Mutating a nanobody against a ubiquinone methyltransferase

The starting design was a 119-residue nanobody set against bifunctional 3-demethylubiquinone-9 3-methyltransferase/2-octaprenyl-6-hydroxy phenol methylase from Alphaproteobacteria.

Target sequence: MRPVLHQSYGTCPVCGERTAFTSYTHWLRDDFLCEQCHSIPRERAFAWCLNTFVPDWRSKVLHECSPADRSISSVMRREAANYVGTQYWPDRKAGQFYDGYRCENLEQLTFEDETIDLHVHLDVLEHVNSPKACFEEMERTLRPGGKIIFTTPVAIDKAKTERRALYTESGVQHLFEPEYHGNPISDQGALVTFHYGADLSDLILAWAPSCAVTMVTPHRHDIGIRGDHREVFLVEKVGSPTPAVRKKTGWNSMKRALAKLSQRA

Starting nanobody: QVQLVESGGGLVQPGGSLRLSCAASGFTLDDDDMYWVRQAPGKGPEWLSHMSDDGDEIKYTDSVKGRFTISRDNAKNTLYLQMNSLKPDDTAVYYCVALDTTEDFDLYWGQGTQVTVSS

The two are predicted to dock like this:
Amino acid sequence: MRPVLHQSYGTCPVCGERTAFTSYTHWLRDDFLCEQCHSIPRERAFAWCLNTFVPDWRSKVLHECSPADRSISSVMRREAANYVGTQYWPDRKAGQFYDGYRCENLEQLTFEDETIDLHVHLDVLEHVNSPKACFEEMERTLRPGGKIIFTTPVAIDKAKTERRALYTESGVQHLFEPEYHGNPISDQGALVTFHYGADLSDLILAWAPSCAVTMVTPHRHDIGIRGDHREVFLVEKVGSPTPAVRKKTGWNSMKRALAKLSQRA
Amino acid sequence: QVQLVESGGGLVQPGGSLRLSCAASGFTLDDDDMYWVRQAPGKGPEWLSHMSDDGDEIKYTDSVKGRFTISRDNAKNTLYLQMNSLKPDDTAVYYCVALDTTEDFDLYWGQGTQVTVSS
């Protein structure tokens, strides 16, 4: 019989049930579960922010990138009238549906300009190759007044964001020892490409200049939001981007540079 | 326009020394993380040394630790690699690489300088 180390009671913002939130460990981040739906603190923090700042989200055109098959992802899929869940498959055609998900790369979306009310994702940006490209595409596809709500690990005590790895045509370039986040389906997990620092909000403002950025860090015992990794980012498109020819950079320029290096070898 | 130009390569005998320079233009060296990377014939790139944008963190791969020293001169906007106790296995094209840490986090490569260590 394991002793309960942490427990509180209240209404779960994910499933809506009156419940206990219980952990048998001090690792609240992953182990402080709603006893009804098994949501974790960051999912409850996300759900609370969604309900609080976008209370009409059920009527919105809602895009979720890389949804789970549980917790708040299941709630949004079931309850949002205009839900689009996406997954990335590099060898499948973007914009087409496979296994009930639209194939999309967050770095280059096939959604039209100003067609999305709400982009959401939980713990995706630490695995992308270009967060700049992701925010440029989310900004482009958002309607004015539209929002991005997301979670990503962020080290608030670290002044600057750190790139850990880079995807290239010839494979992954590791700038530091490889780090993977746990994934119960994959032996390797998901590669961490970035450790975001305290500068992330400033980076987002530079990447999406028509947006405002707020980081909310709920701490609520009555809805089971405790422990590390509780930060939720709220990004709102408050103006239209300046009309201009948008320049695509990054992957193609990188491919050409790496091709030159390979040819000279 | 961002440009990195390496110099100081050449032919040297085993046990010898060389100092490589990388002149940067179009950006300030202390805005980016800087690397020295080499590529020997028929091999993939080897990332040798790293200096953080503020200069406080310096790292080396095991194969060059104790023999190679990365440094910079901010007034000249120039990065250096001092290479001592050179071995034939150090023969490669050496590249200066910048990682932007202020916006796009992309890599910018120089054109390289040849180092040949041969008896």
């Amino acid at each position: 019989m394991r002793p309960v180390l942490h427990q509180s009671y209240g209404t779960c913002p994910v499933c809506g049930e009156r419940t206990a939130f219980t952990s048998y460990t001090h690792w609240l981040r992953d182990d402080f579960l709603c006893e009804q739906c098994h949501s974790i603190p960051r999912e409850r923090a996300f759900a609370w922010c969604l309900n609080t700042f976008v209370p009409d989200w059920r009527s919105k055109v809602l895009h979720e990138c890389s949804p789970a098959d549980r917790s708040i992802s299941s709630v949004m899929r079931r309850e949002a009238a205009n839900y689009v869940g996406t997954q990335y498959w590099p060898d499948r055609k973007a914009g087409q549906f496979y296994d009930g998900y639209r194939c999309e790369n967050l770095e280059q979306l096939t959604f039209e300009d100003e067609t999305i009310d709400l982009h959401v994702h939980l713990d995706v940006l630490e695995h992308v190759n270009s967060p700049k490209a992701c925010f440029e595409e989310m900004e482009r596809t958002l309607r004015p007044g539209g929002k991005i709500i997301f979670t990503t690990p962020v080290a608030i005590d670290k002044a600057k964001t750190e790139r850990r790895a880079l995807y290239t045509e010839s494979g992954v370039q590791h700038l530091f020892e490889p780090e993977y986040h746990g994934n119960p389906i994959s032996d390797q997990g998901a590669l961490v490409t970035f450790h975001y620092g305290a500068d992330l909000s400033d980076l987002i403002l530079a990447w999406a200049p028509s947006c405002a950025v707020t980081m909310v860090t709920p701490h609520r015992h009555d809805i089971g939001i405790r422990g590390d990794h509780r930060e939720v980012f709220l990004v709102e498109k408050v103006g239209s981007p300046t009309p201009a020819v948008r320049k695509k950079t990054g992957w193609n320029s990188m491919k050409r540079a790496l091709a030159k290096l390979s040819q000279r070898a | 326009q961002v440009q990195l130009v390496e110099s100081g390569g050449g032919l040297v005998q085993p046990g010898g020394s060389l100092r490589l320079s990388c002149a940067a233009s179009g950006f300030t060296l202390d805005d980016d993380d800087m690397y020295w990377v080499r590529q020997a014939p028929g091999k993939g790139p080897e990332w040798l040394s790293h200096m953080s944008d503020d200069g406080d963190e310096i790292k080396y791969t095991d194969s060059v630790k104790g023999r190679f020293t990365i440094s910079r001169d901010n007034a000249k906007n120039t990065l250096y690699l001092q290479m001592n106790s050179l071995k034939p296995d150090d023969t490669a094209v050496y590249y200066c690489v910048a990682l932007d840490t202020t916006e796009d986090f992309d890599l910018y490569w120089g054109q390289g300088t040849q180092v040949t260590v041969s008896s």

Residues are numbered sequentially along each chain, not by an antibody scheme. All structures and changes in binding described here were computed, not measured.

The nanobody sat mainly on its CDR3 loop, where Phe105 lay among target Thr161, Arg163, Phe194, Leu203 and Trp207, and Glu103 paired with target Lys132. In CDR2, Asp53 formed a salt bridge with target Lys160, while framework Trp47 rested on target Gln173 and Leu175.

The first design, Tyr35→Asp + Phe105→Tyr, greatly reduced predicted binding and had no reliable pose. In CDR1, Tyr35 had only grazed target Leu175, whereas Phe105 had been well surrounded. A charge beside leucine or a hydroxyl in a largely nonpolar pocket could each be costly.

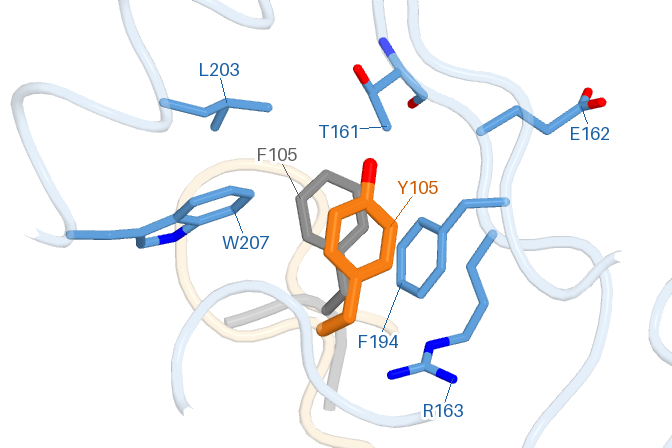
Phe105→Tyr near target Arg163, Phe194, Leu203 and Trp207, with the old side chain gray, the new one orange and target residues blue. In every panel, a dashed line is a polar contact in that particular model; the text goes by what most predictions agree on, which may be fewer bonds.

Glu103→Asp + Leu107→Lys was computed to be strongly unfavorable, and the nanobody could not be placed with confidence. Aspartate has less reach toward target Lys132 than glutamate, and lysine put a charge where Leu107 had met target Leu166. Either may have mattered.

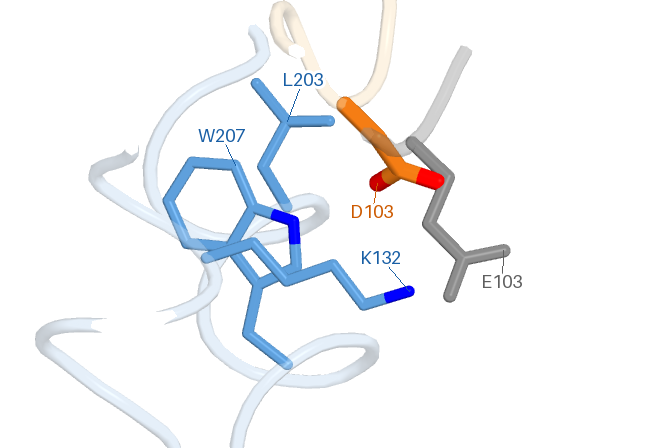
Glu103→Asp beside target Lys132, Leu203 and Trp207.

Tyr35→Phe + Asp53→Phe improved predicted binding and became the current lead. Without the hydroxyl, residue 35 packed against target Leu175 and Phe176, while Phe53 lay against target Lys160 in place of the salt bridge. The pose shifted, bringing the nanobody's His50 onto target Phe176 and its Val2 onto target Trp251. The added nonpolar contact plausibly outweighed the lost ion pair.

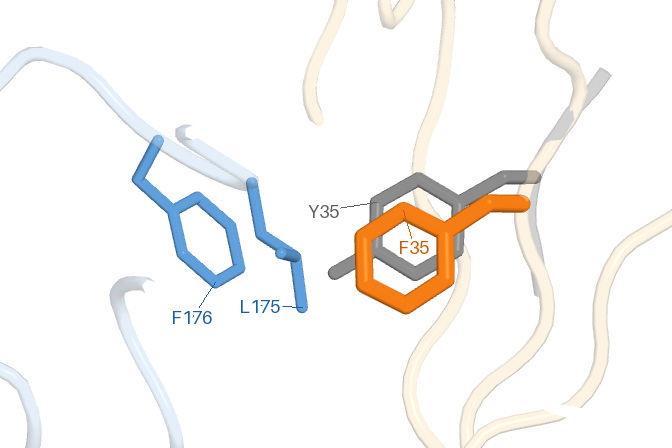
Tyr35→Phe beside target Leu175 and Phe176.

Asp104→Tyr + Tyr108→Ile came out far behind the current lead in the prediction. Tyr104 rested on target Lys132, which the aspartate had only brushed, but Ile108 kept none of Tyr108's contact with target Trp251 and Lys255. Val2 also left target Trp251, suggesting that this edge of the interface had loosened.

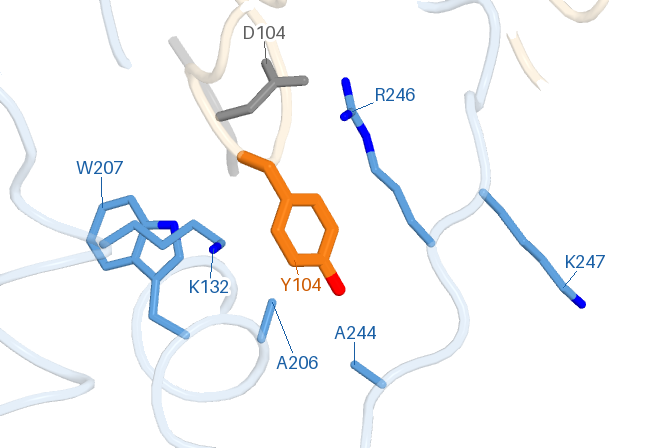
Asp104→Tyr near target Lys132, Trp207 and Arg246.

Leu99→Trp + Asp104→Tyr was predicted to be very harmful, leaving no dependable pose. Leu99 had leaned on target Arg163, where tryptophan may have been too bulky. However, both designs containing Tyr104 had now fared badly, so replacing that aspartate was also suspect.

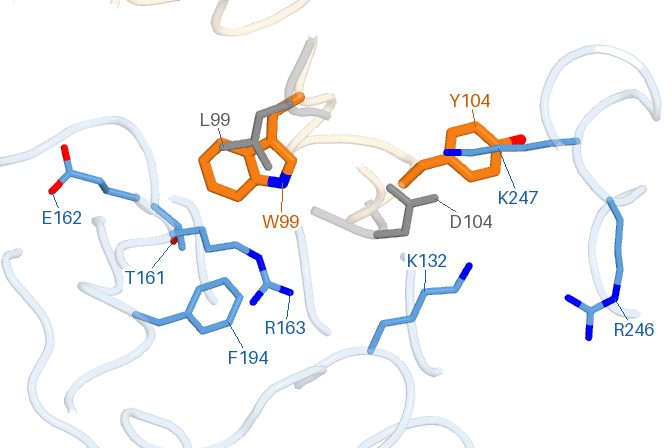
Leu99→Trp + Asp104→Tyr near target Lys132, Arg163 and Phe194.

With Phe35→Tyr + Asp100→Thr, predicted binding fell steeply and the pose became uncertain. The hydroxyl returned beside target Leu175 and Phe176, but the starting design had accommodated it, and Asp100 had made no lasting target contact. The contacts did not explain so large a loss.

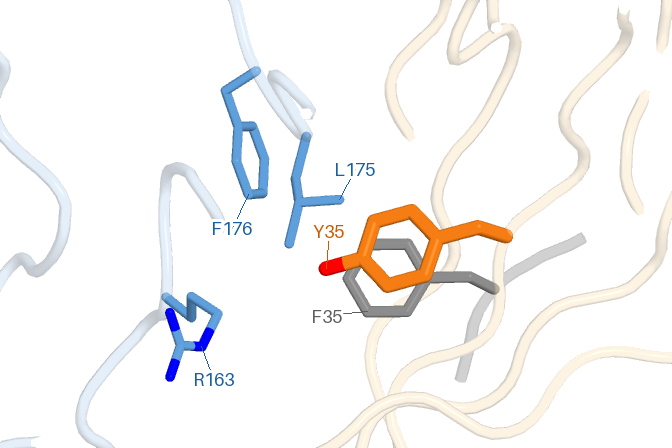
Phe35→Tyr near target Arg163, Leu175 and Phe176.

Phe53→Asp + Glu103→Gly left predicted binding essentially unchanged, and the current lead was kept. Gly103 lost the salt bridge to target Lys132 but retained the backbone hydrogen bond to target Trp207. In a shifted pose, Asp53 paired with target Lys160 and Arg256 and hydrogen-bonded to target Asn252. Gains and losses may have cancelled.

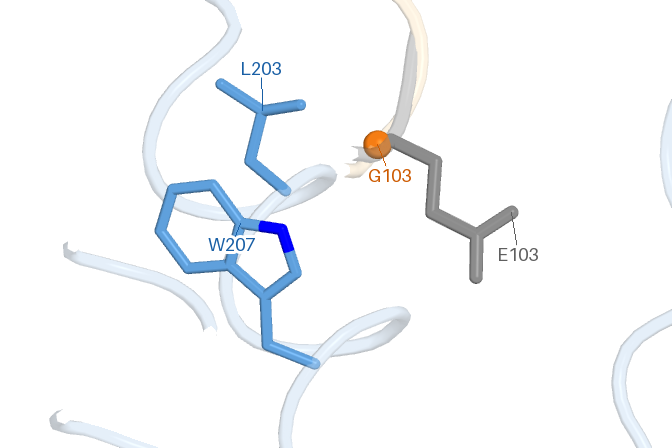
Glu103→Gly beside target Leu203 and Trp207.

Thr101→Ile + Phe105→Trp was computed to be highly unfavorable. Ile101 touched target Lys160 but no longer made a backbone hydrogen bond to it. Trp105 reached the same pocket residues as phenylalanine, yet lost the backbone hydrogen bond to target Arg163, and Leu99 also slipped off that arginine. The larger side chains may have pushed the loop out of position.

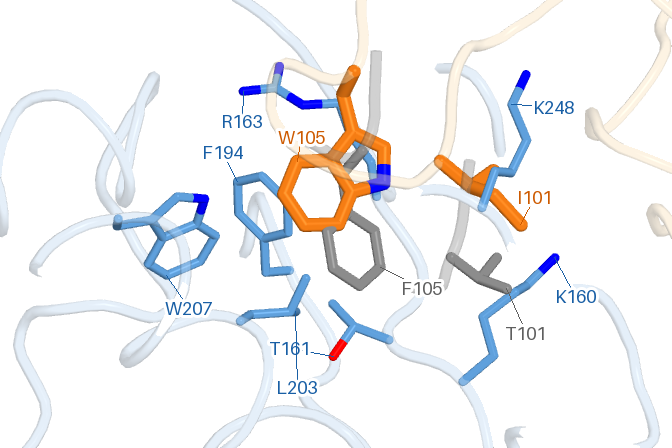
Thr101→Ile + Phe105→Trp among target Lys160, Arg163, Phe194, Leu203 and Trp207.

Leu99→Phe + Leu107→Tyr sharply reduced predicted binding, and no credible pose emerged. The two leucines had packed against target Arg163 and Leu166, respectively. Rigid aromatic rings may have fitted poorly where branched aliphatic side chains had sat.

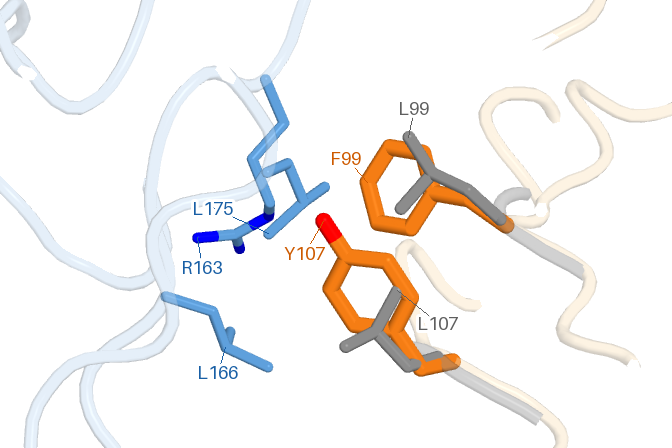
Leu99→Phe + Leu107→Tyr near target Arg163, Leu166 and Leu175.

The prediction put Glu103→Phe + Phe105→Gln far behind, without a trustworthy pose. The design removed both the charge facing target Lys132 and the ring in the pocket. Since the Gly103 design had managed without that charge, polar Gln105 was the likelier problem, although the bulk of Phe103 could have contributed.

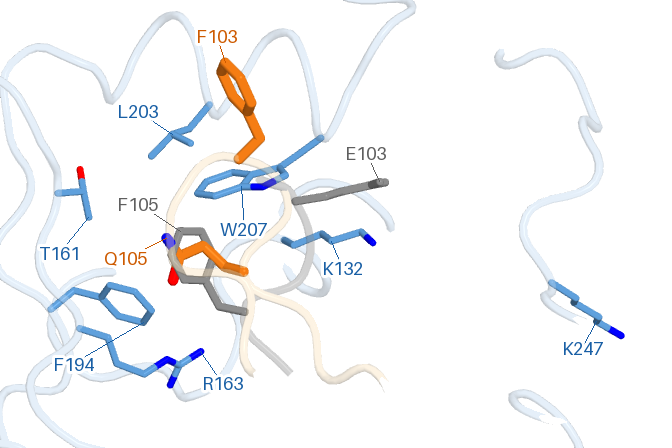
Glu103→Phe + Phe105→Gln among target Lys132, Phe194, Leu203 and Trp207.

Leu99→Gln + Leu107→Ser was predicted to do considerable harm and also gave no settled pose. Polar side chains probably could not replace the leucines' packing on target Arg163 and Leu166. This pair of positions had now fared poorly with both aromatic and polar replacements.

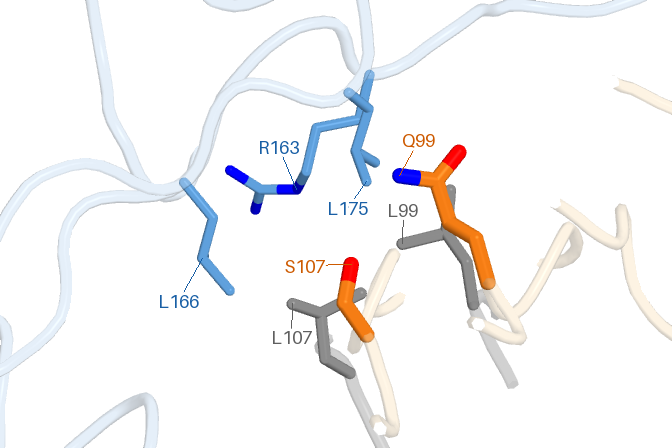
Leu99→Gln + Leu107→Ser near target Arg163, Leu166 and Leu175.

Thr102→Asp + Leu107→Val came out ahead in the prediction and became the current lead. Thr102 had scarcely reached target Lys160, whereas Asp102 formed a salt bridge with it and a hydrogen bond to the backbone of target Asn252. Val107, smaller but still aliphatic, stayed on target Leu166. The new polar contacts offered the simplest explanation, although the mutations were not tested separately.

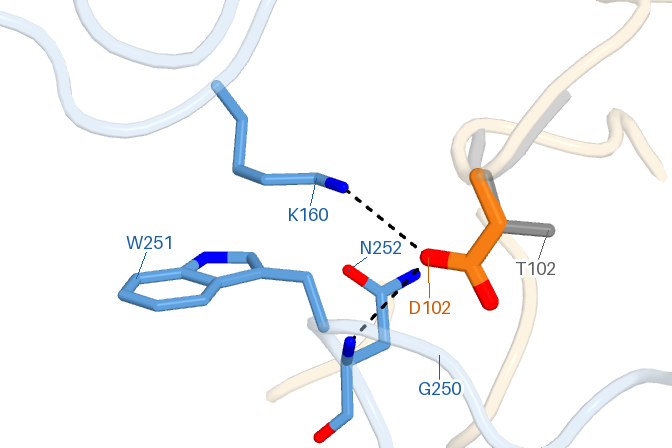
Thr102→Asp near target Lys160, Trp251 and Asn252.

Phe27→Trp + Phe53→Tyr greatly reduced predicted binding. In the current lead, Phe53 touched target Lys160, Asn252, Lys255 and Arg256, but Tyr53 kept only the first. Trp27 reached target Asn252 and Arg256 from a CDR1 position that had lacked steady contact. The pose moved, parting Trp47 from target Gln173 and Lys59 from target Glu162. New salt bridges to target Arg256 apparently did not compensate.

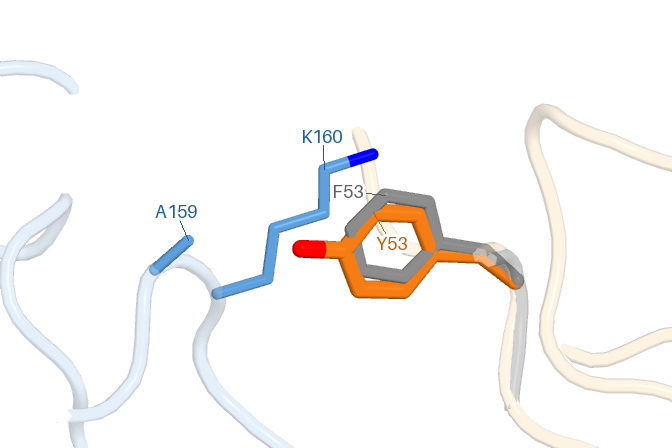
Phe53→Tyr beside target Ala159 and Lys160.

Phe53→His + Phe105→Tyr was computed to be very unfavorable, with no convincing pose. Both mutations made a packed ring more polar, one beside target Lys160 and the other in the pocket. Tyr105 had now appeared in two designs with large losses, which suggested, without proving, that the pocket disfavored a hydroxyl.

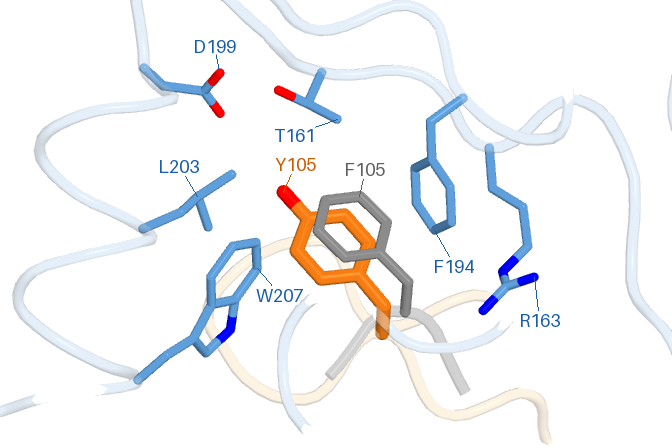
Phe105→Tyr among target Arg163, Phe194, Asp199, Leu203 and Trp207.

Asp32→Pro + Lys59→Ser was predicted to be helpful and became the current lead. In CDR1, Pro32 exchanged a salt bridge with target Lys248 for packing on target Trp251, and Phe27 joined it there as the pose shifted. In CDR2, Ser59 gave up a salt bridge with target Glu162 and most contact with target Phe176, but also removed a positive charge near target Arg164. Better packing, less repulsion or both may account for the gain.

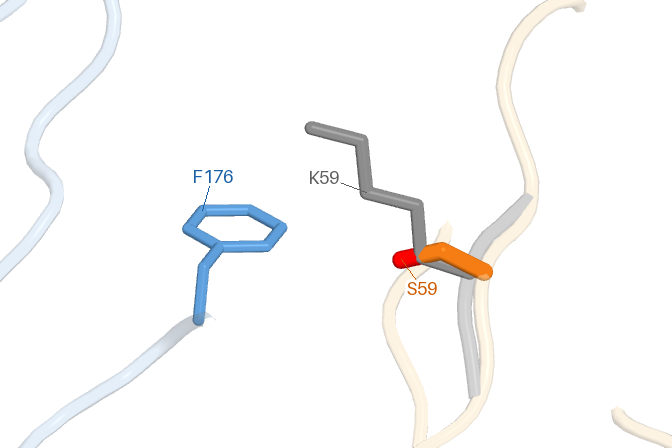
Lys59→Ser beside target Phe176.

This design was the best overall, far ahead of the start in predicted binding and with a confidently modelled interface. It carried Asp32→Pro + Tyr35→Phe + Asp53→Phe + Lys59→Ser + Thr102→Asp + Leu107→Val.

Final nanobody: QVQLVESGGGLVQPGGSLRLSCAASGFTLDDPDMFWVRQAPGKGPEWLSHMSFDGDEISYTDSVKGRFTISRDNAKNTLYLQMNSLKPDDTAVYYCVALDTDEDFDVYWGQGTQVTVSS

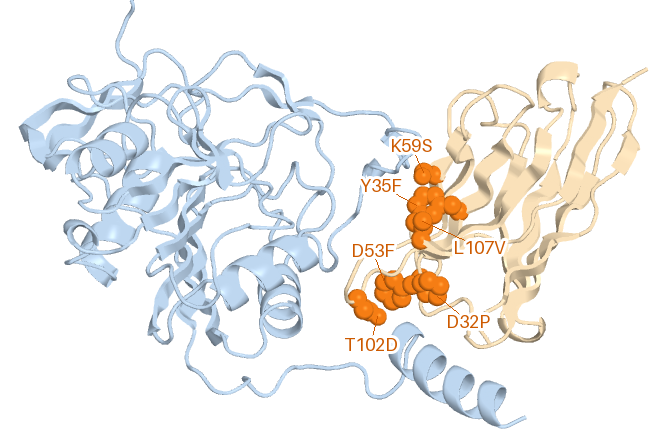
The final complex, with the target pale blue, the nanobody pale orange and side chains that differ from the start shown as orange spheres.

For this target, the predictions favor a CDR3 anchored by Phe105 in the pocket formed by target Thr161, Arg163, Phe194, Leu203 and Trp207. They favor aliphatic side chains on either side, with leucine at 99 against target Arg163 and valine or leucine at 107 against target Leu166. Acidic residues suit the nearby lysines, with Asp102 facing target Lys160 and Glu103 facing target Lys132, though the latter pair appears dispensable in at least one setting.

Around this core, the predictions favor largely nonpolar packing: the nanobody's Phe35, Trp47 and His50 on the target stretch from Gln173 to Phe176, its Phe53 on target Lys160, and its Phe27, Pro32 and Tyr108 on target Trp251. They disfavor larger or more polar residues at nanobody position 105, aromatic or polar ones at 99 and 107, and tyrosine at 104. Because every mutation was tried with a partner, these preferences remain inferences from pairs.